User: A surface that mixes aromatic and aliphatic side chains with acidic ones poses a chemical problem: a binder has to cover the greasy parts without burying charges unpaired. My target has such a site. It is the polymerase beta nucleotidyltransferase domain-containing protein from Methanomassiliicoccales, and the binder is a nanobody.

Target: MALAIRSNENVSRLADAVLPLVSKYHIEKVWLFGSRARGTEHESSDFDVCILPSEQFSFSDYYYFEKELSEILNSEVHVMTRGALESEHDQFYNNVVRDEVLVYG

Starting nanobody: QLQLVESGGGLVQAGGSLRLSCTASGSVKTEGWFRQGPGKEREFVAYIKVSSGSTYYADSVKGRFTISRDNAKNTLYLQMNSLKSEDTAVYYCAAIGASGPGRRVWGKGTRVTVSS

A model of the two together, with the target as the first chain:
């Protein structure tokens, strides 16, 4: 169960979509961020997704997770890892942390 | 802005060999090859972790393809041997930069055609 569920339809859509994928692709946590987390998206806006992967997570897992999630959501999906996000505490980092919603883990 | 430029594609006879190259404009953490054959979805081929040198291959290419990297030239290679008609595809270089938001970047692709 997600710890911080919002009434945002995007949050529910992402949570449902990742649930069958997280064990398959070795993912421990998933956050939504960006315009869909803020509720300021356009119909064609991407899903911006941050993940905390386990040690088994591979470059191929990265690709196939993003691809399958995009198919389920019928939207473009851009995935970044928590490690990549945390590597620089710049304005992008501040924006993600401000807006993010935990949807799995 | 990480950019990837592939080269080395072409027409080759079955059983032949070809070497693909991909030069990156900036530092990368992970770099690899994907391919998309006619009427097929894009699929993973191979990748390398830059820091460790560890390599990983799709089952369909193990023993025939070798991924390697010249770190001084910031260039990724894919040596393709014993080529088969099913290896016909557009081959895409992909990478995750060492800095920035950590999104995967794609090259424009290089076409490989294996004729019998």
């Amino acid at each position: 169960m997600a710890l911080a569920i919002r009434s945002n339809e995007n949050v529910s859509r992402l949570a449902d979509a990742v649930l069958p994928l997280v064990s398959k692709y070795h993912i421990e946590k998933v956050w939504l961020f960006g315009s869909r987390a803020r509720g300021t998206e356009h119909e064609s806006s991407d899903f911006d997704v941050c993940i905390l992967p386990s040690e088994q997570f591979s470059f191929s897992d990265y690709y196939y997770f993003e691809k399958e999630l995009s198919e389920i959501l019928n939207s473009e999906v851009h995935v970044m890892t928590r490690g990549a996000l945390e590597s620089e505490h710049d304005q992008f980092y501040n924006n993600v942390v401000r807006d993010e919603v935990l949807v799995y883990g | 802005q990480l950019q990837l430029v592939e080269s080395g594609g072409g027409l080759v006879q079955a059983g032949g060999s070809l070497r693909l190259s991909c030069t990156a404009s900036g530092s990368v953490k992970t770099e690899g090859w994907f391919r998309q054959g006619p009427g097929k979805e894009r699929e993973f081929v191979a990748y390398i972790k830059v820091s460790s040198g560890s390599t990983y291959y799709a089952d369909s290419v193990k023993g025939r393809f070798t991924i390697s990297r010249d770190n001084a030239k910031n260039t990724l290679y894919l040596q393709m041997n014993s080529l088969k008609s099913e290896d016909t595809a557009v081959y895409y270089c992909a990478a995750i930069g060492a800095s920035g938001p950590g999104r995967r970047v794609w090259g424009k692709g290089t076409r490989v055609t294996v004729s019998s």

Advisor: Every structure and binding effect discussed here is computed, with none measured. Numbering runs sequentially along each chain, without an antibody scheme. Each variant is compared with its parent, the best design so far.

User: The starting nanobody has no reliable pose, so its P101 and G102 have no assignable contacts. Is P101Y/G102R harmful or helpful?

Advisor: Helpful, by prediction, and both changes carry forward. R102 lies against target M80, A84, L85 and F92, hydrogen-bonds to the backbone of A84, L85 and E88, and forms a salt bridge with D90. Y101 finds no lasting partner. Arginine's long stem and charged tip appear to suit this pocket, but the changes arrive together, so neither gets sole credit.

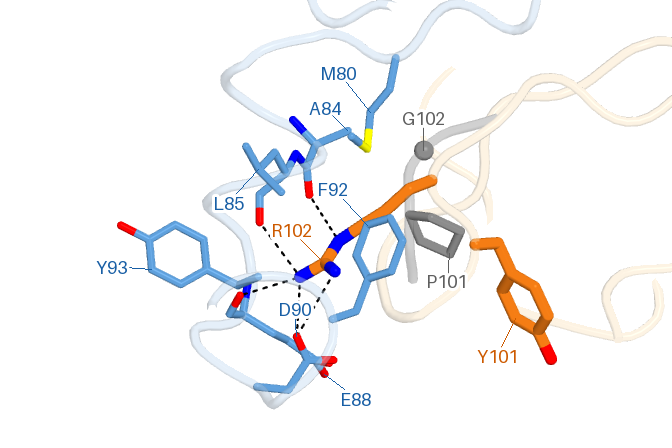
P101Y/G102R near target M80, A84, L85, E88, D90 and F92, with old side chains gray, new ones orange and target residues blue. These views use one predicted model apiece and draw its polar contacts as dashes; the text follows the consensus of the predictions, so the two can differ.

User: Binder K49 has no stable contact with the target. In what direction, if any, would K49E move binding?

Advisor: Downward, according to the prediction, so lysine stays. Glutamate makes no stable contact either, and the contacts do not explain the loss. Added negative charge may be unwelcome near an acidic site.

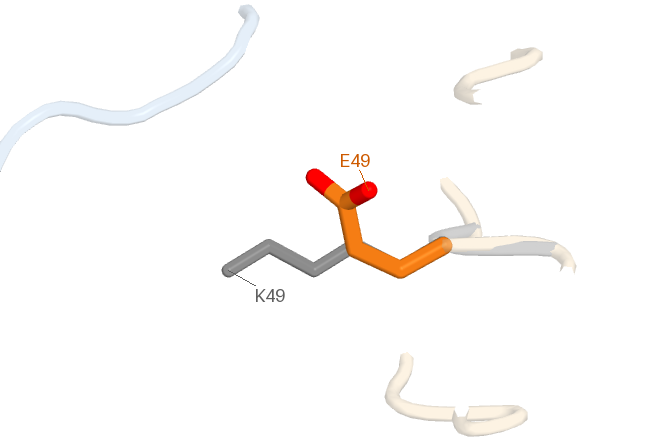
K49E, with no target residue close enough to draw.

User: Binder Y47 rests against target S58 and F59. If the parent acquires Y47F, which way would binding move?

Advisor: Most likely downward, and the modelled complex no longer has a dependable pose. Phenylalanine keeps the ring and lacks only the hydroxyl, which suggests that this group matters, although no hydrogen bond to the target accounts for it.

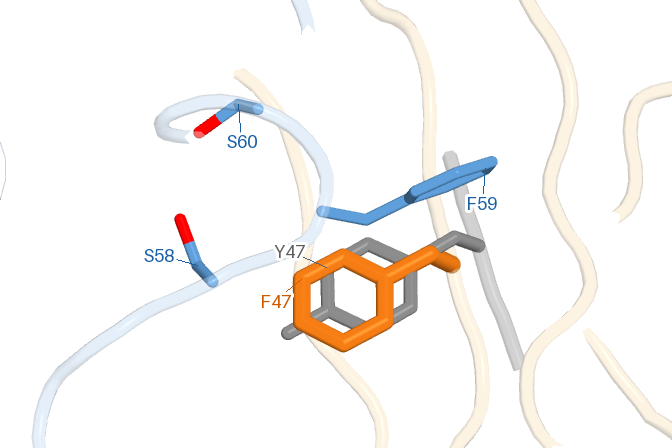
Y47F beside target S58, F59 and S60.

User: At that same contact with S58 and F59, does the Y47L variant hold the target more tightly?

Advisor: Seemingly not; its predicted grip loosens greatly, and its placement is again uncertain. Leucine gives up both ring and hydroxyl, so hydrophobicity alone appears insufficient here. Y47 stays.

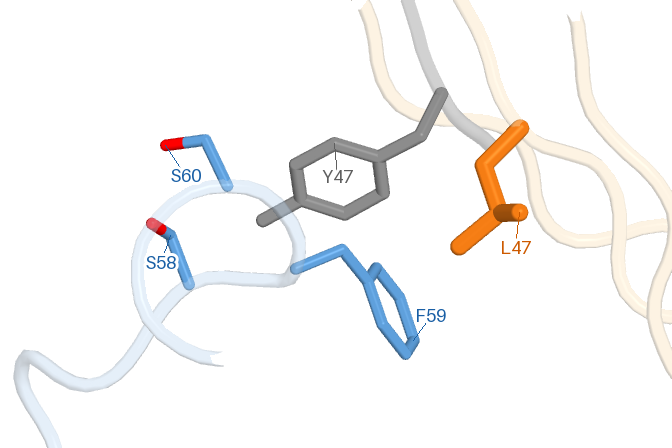
Y47L beside target S58, F59 and S60.

User: Binder E31 only grazes target F59. Does E31Q show enhanced affinity over the parent?

Advisor: Yes, predicted affinity is enhanced, and this becomes the parent. Q31 still just grazes F59. Glutamine is about the size of glutamate but neutral, so the benefit may come from removing a charge that is costly to hold near a hydrophobic surface.

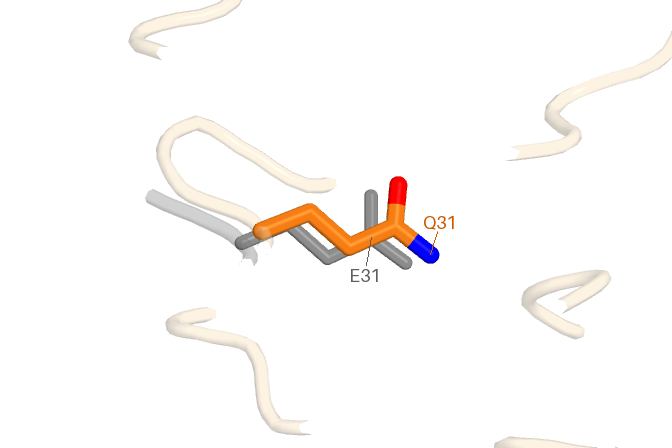
E31Q, with no target residue near enough to show.

User: Binder R102 sits against target M80, A84, L85 and F92, bonding to the backbone and to D90. With R102F, would the binder hold on more firmly?

Advisor: No, far less firmly in the prediction. F102 loses those contacts and merely brushes target Y62. A phenyl ring has neither hydrogen-bond donors nor charge, which probably explains why it cannot replace arginine despite the pocket's greasy lining.

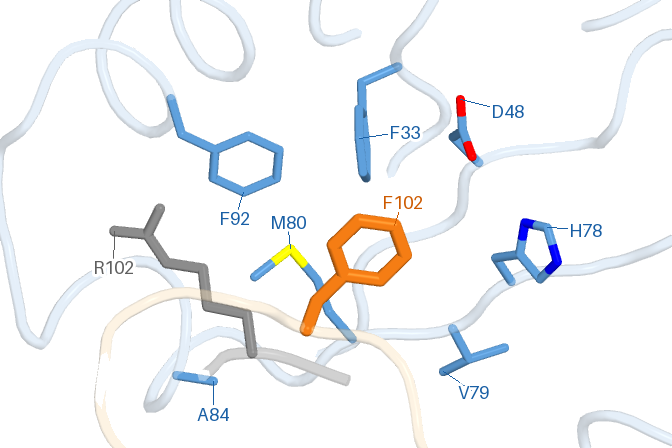
R102F with target H78, V79, M80, A84 and F92.

User: Binder R104 lies against target F59, Y62 and Y63 and forms a salt bridge with E66. Is R104M harmful or helpful?

Advisor: Helpful, the prediction suggests, and it is kept. M104 retains all three aromatic contacts, though the E66 bridge disappears, as does one between binder R103 and target D48. Flexible, nonpolar methionine plausibly fits among the rings without the cost of stripping water from a charge. A salt bridge is not always worth preserving.

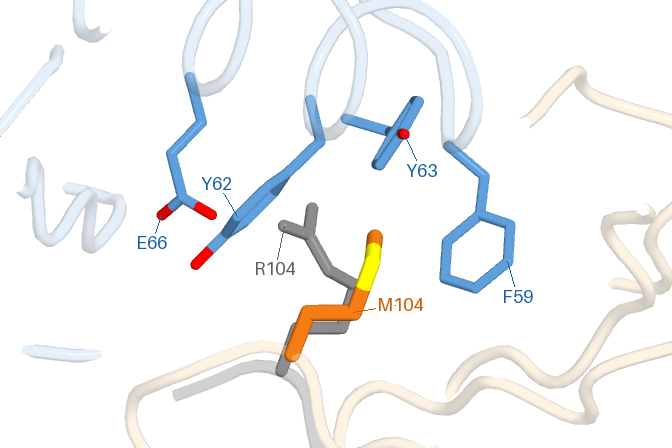
R104M among target F59, Y62, Y63 and E66.

User: Binder R102 still occupies its pocket, bonded to the target backbone and D90. In what direction, if any, would R102Y move binding?

Advisor: Downward, as computed. Y102 keeps the packing against target M80, A84, L85 and F92 and hydrogen-bonds to D90, but the backbone bonds and salt bridge are gone. One hydroxyl seems only a partial substitute for arginine's charged group with its several donors.

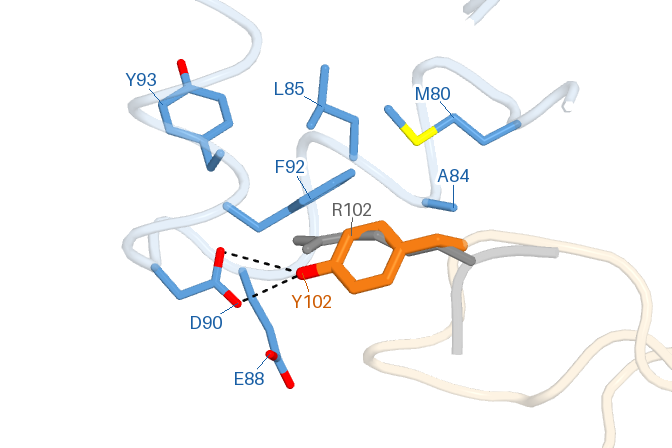
R102Y near target M80, A84, L85, D90 and F92.

User: Suppose the parent acquires R102N in that pocket instead. Which way would binding move?

Advisor: Downward is the expectation, so arginine remains. N102 only skims target Y62, while binder Y101 now settles against target M80 and F92 without making up the loss. Asparagine can donate hydrogen bonds, but it is neutral and probably too short to span the pocket.

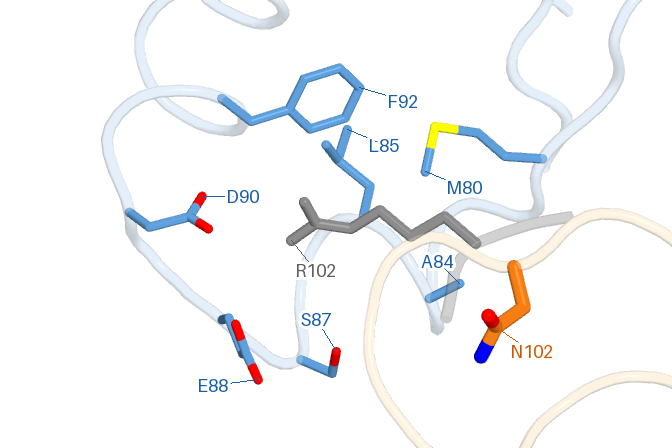
R102N with target M80, A84, L85, E88, D90 and F92.

User: Binder R103 makes only glancing contact with target Y62, H78 and V79. Does the R103T variant hold on more tightly?

Advisor: Seemingly not; its modelled grip loosens, even though T103 sits against H78. The packing does not explain this. Losing a positive charge near the target's acidic residues may matter, and R103 is retained.

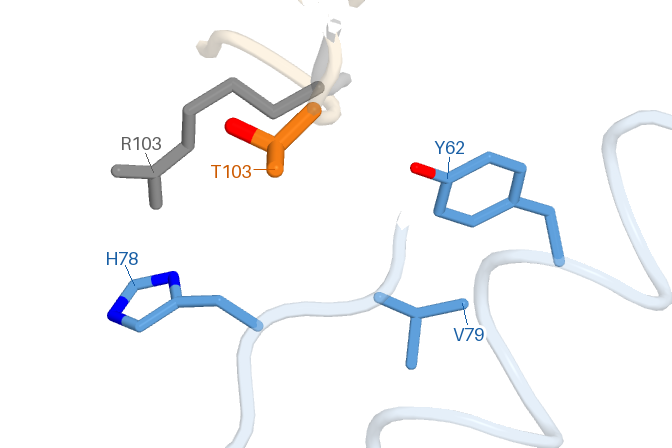
R103T beside target Y62, H78 and V79.

User: Binder V28 has no persistent partner on the target. Does V28A show enhanced affinity over the parent?

Advisor: Yes, computed affinity rises, and the change carries forward. A28 has no partner either. Elsewhere, binder R103 gains a salt bridge with target E66, and binder M104 loses its contact with target Y63. The smaller side chain may let the binding loops settle differently, an indirect effect.

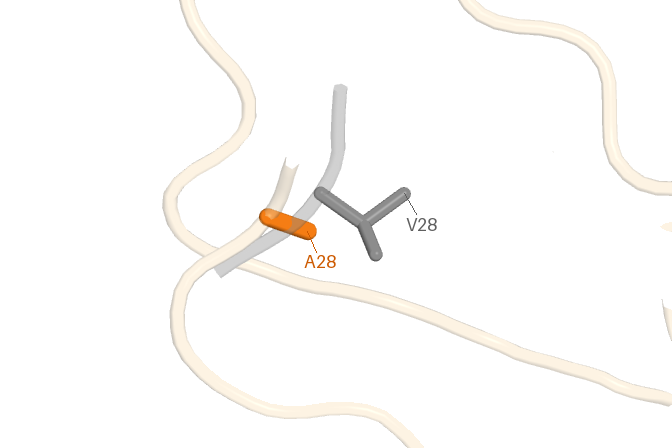
V28A, with no target residue within drawing range.

User: Binder A98 also lacks a steady target contact. With A98G, would the binder hold on more firmly?

Advisor: Yes, more firmly by prediction, making this the parent. G98 itself has no lasting contact, but binder M104 gains a backbone hydrogen bond to target Y62. Glycine allows backbone angles that alanine disfavors, which may help this loop fit.

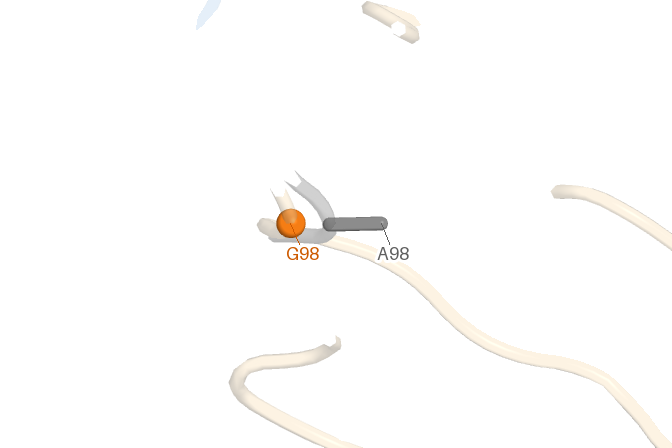
A98G, with no target residue close enough to appear.

User: In this parent, R102 keeps its pocket packing, backbone bonds and bridge to target D90. Is R102N harmful or helpful here?

Advisor: Very harmful, the prediction indicates. N102 makes a backbone hydrogen bond to target Y62, hydrogen-bonds to T81 and touches A84, while binder M104 regains target Y63. These contacts apparently fall well short of arginine's network, and the change is dropped.

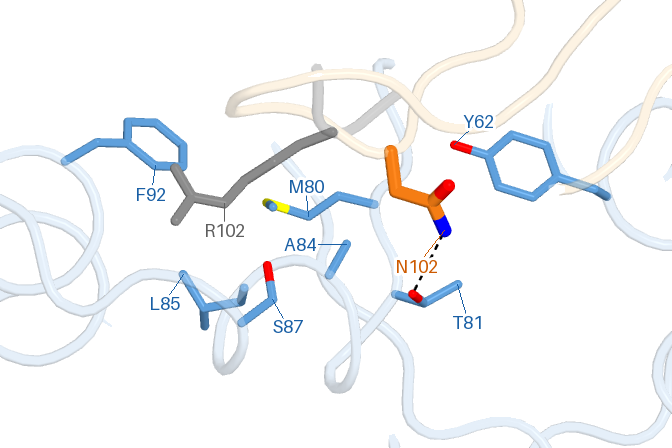
R102N near target Y62, M80, T81, A84 and F92.

User: Starting from the same arginine contacts, in what direction would R102H move binding?

Advisor: Sharply downward, as modelled. H102 touches target M80 and F92 but makes none of arginine's polar bonds, and binder M104 loses its backbone bond to target Y62. Histidine is shorter and mostly uncharged at neutral pH, so it likely lacks both the reach and the charge.

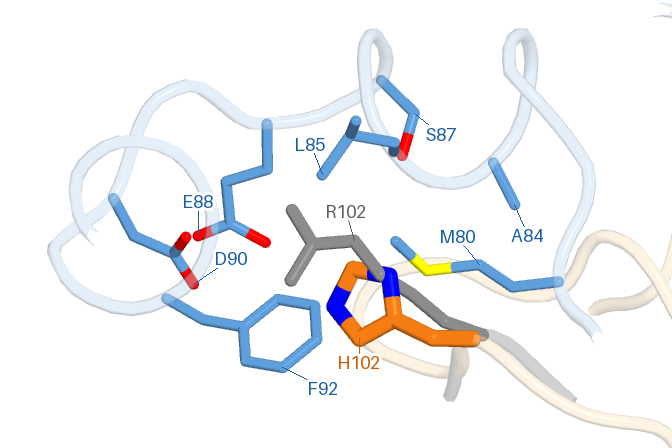
R102H with target M80, A84, L85, D90 and F92.

User: Binder G97 makes no consistent contact with the target. If the parent acquires G97A, which way would binding move?

Advisor: Most likely downward, by computation, so glycine stays. A97 has no steady partner, but the loop's contacts shift. Binder Y101 gains packing against target F57 and F59 and a hydrogen bond to the F59 backbone. Meanwhile R102 loses its packing against target A84 and L85 and its bond to the L85 backbone. The added methyl may reshape the loop at arginine's expense.

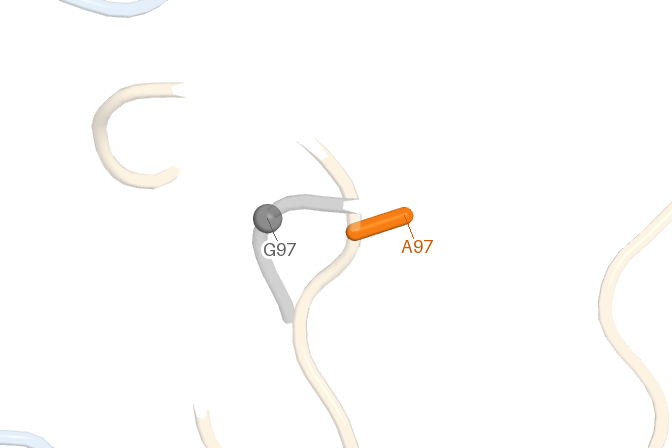
G97A, with the old binder laid onto the new pose and no target residue close enough to draw.

User: Binder Q31 just brushes target F59. Does the Q31L variant hold on more tightly?

Advisor: Seemingly not; its predicted grip stays similar, and Q31 is kept. L31 brushes F59 just as lightly. That fits the idea that losing glutamate's charge is what counts here, with extra hydrophobicity adding little.

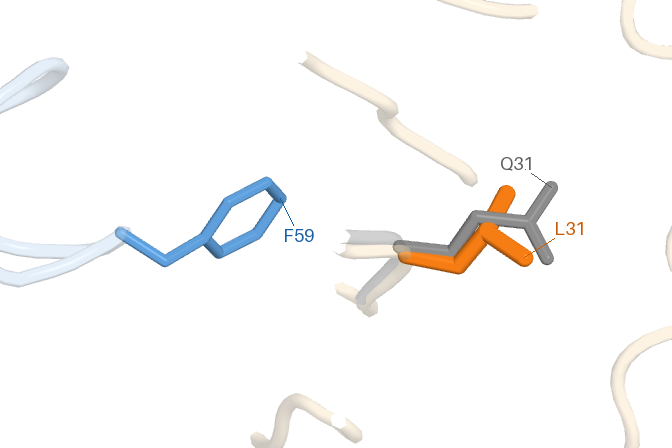
Q31L beside target F59.

User: Which design comes out best overall?

Advisor: The one carrying V28A/E31Q/A98G/P101Y/G102R/R104M. It is predicted to bind far better than the start, with a confidently modelled interface.

Final nanobody: QLQLVESGGGLVQAGGSLRLSCTASGSAKTQGWFRQGPGKEREFVAYIKVSSGSTYYADSVKGRFTISRDNAKNTLYLQMNSLKSEDTAVYYCAAIGGSGYRRMVWGKGTRVTVSS

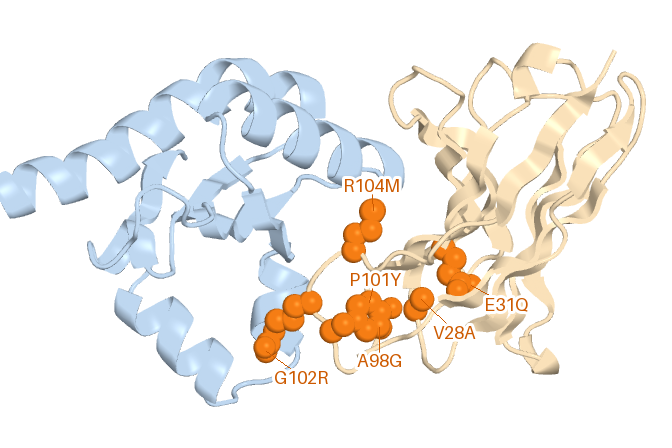
The whole final complex, with the target pale blue, the binder pale orange and side chains that differ from the start as orange spheres.

User: What does this target want from a binder?

Advisor: The predictions favor arginine at binder position 102, where it combines packing against target M80, A84, L85 and F92 with backbone hydrogen bonds and a bridge to D90. They also favor nonpolar cover for the target's aromatic patch: binder M104 and I96 lie over F59 and Y62, and Y47 meets S58 and F59. Arginine is preferred to threonine at binder 103, where it pairs with target E66 and touches H78.

Other binder residues complete the modelled interface, though like I96 they are untested. T30, F34 and A94 meet target F59; F34, R42 and W106 meet Y63; F44 meets S60 and Y64; and E41 pairs with K67 while lying near the like-charged E71.

Away from the main contacts, the predictions favor a neutral residue at 31, alanine at 28, and glycine at 97 and 98. They argue against glutamate at 31 or 49, phenylalanine or leucine at 47, and trading R102 for a ring or a short amide, even when new contacts appear in exchange.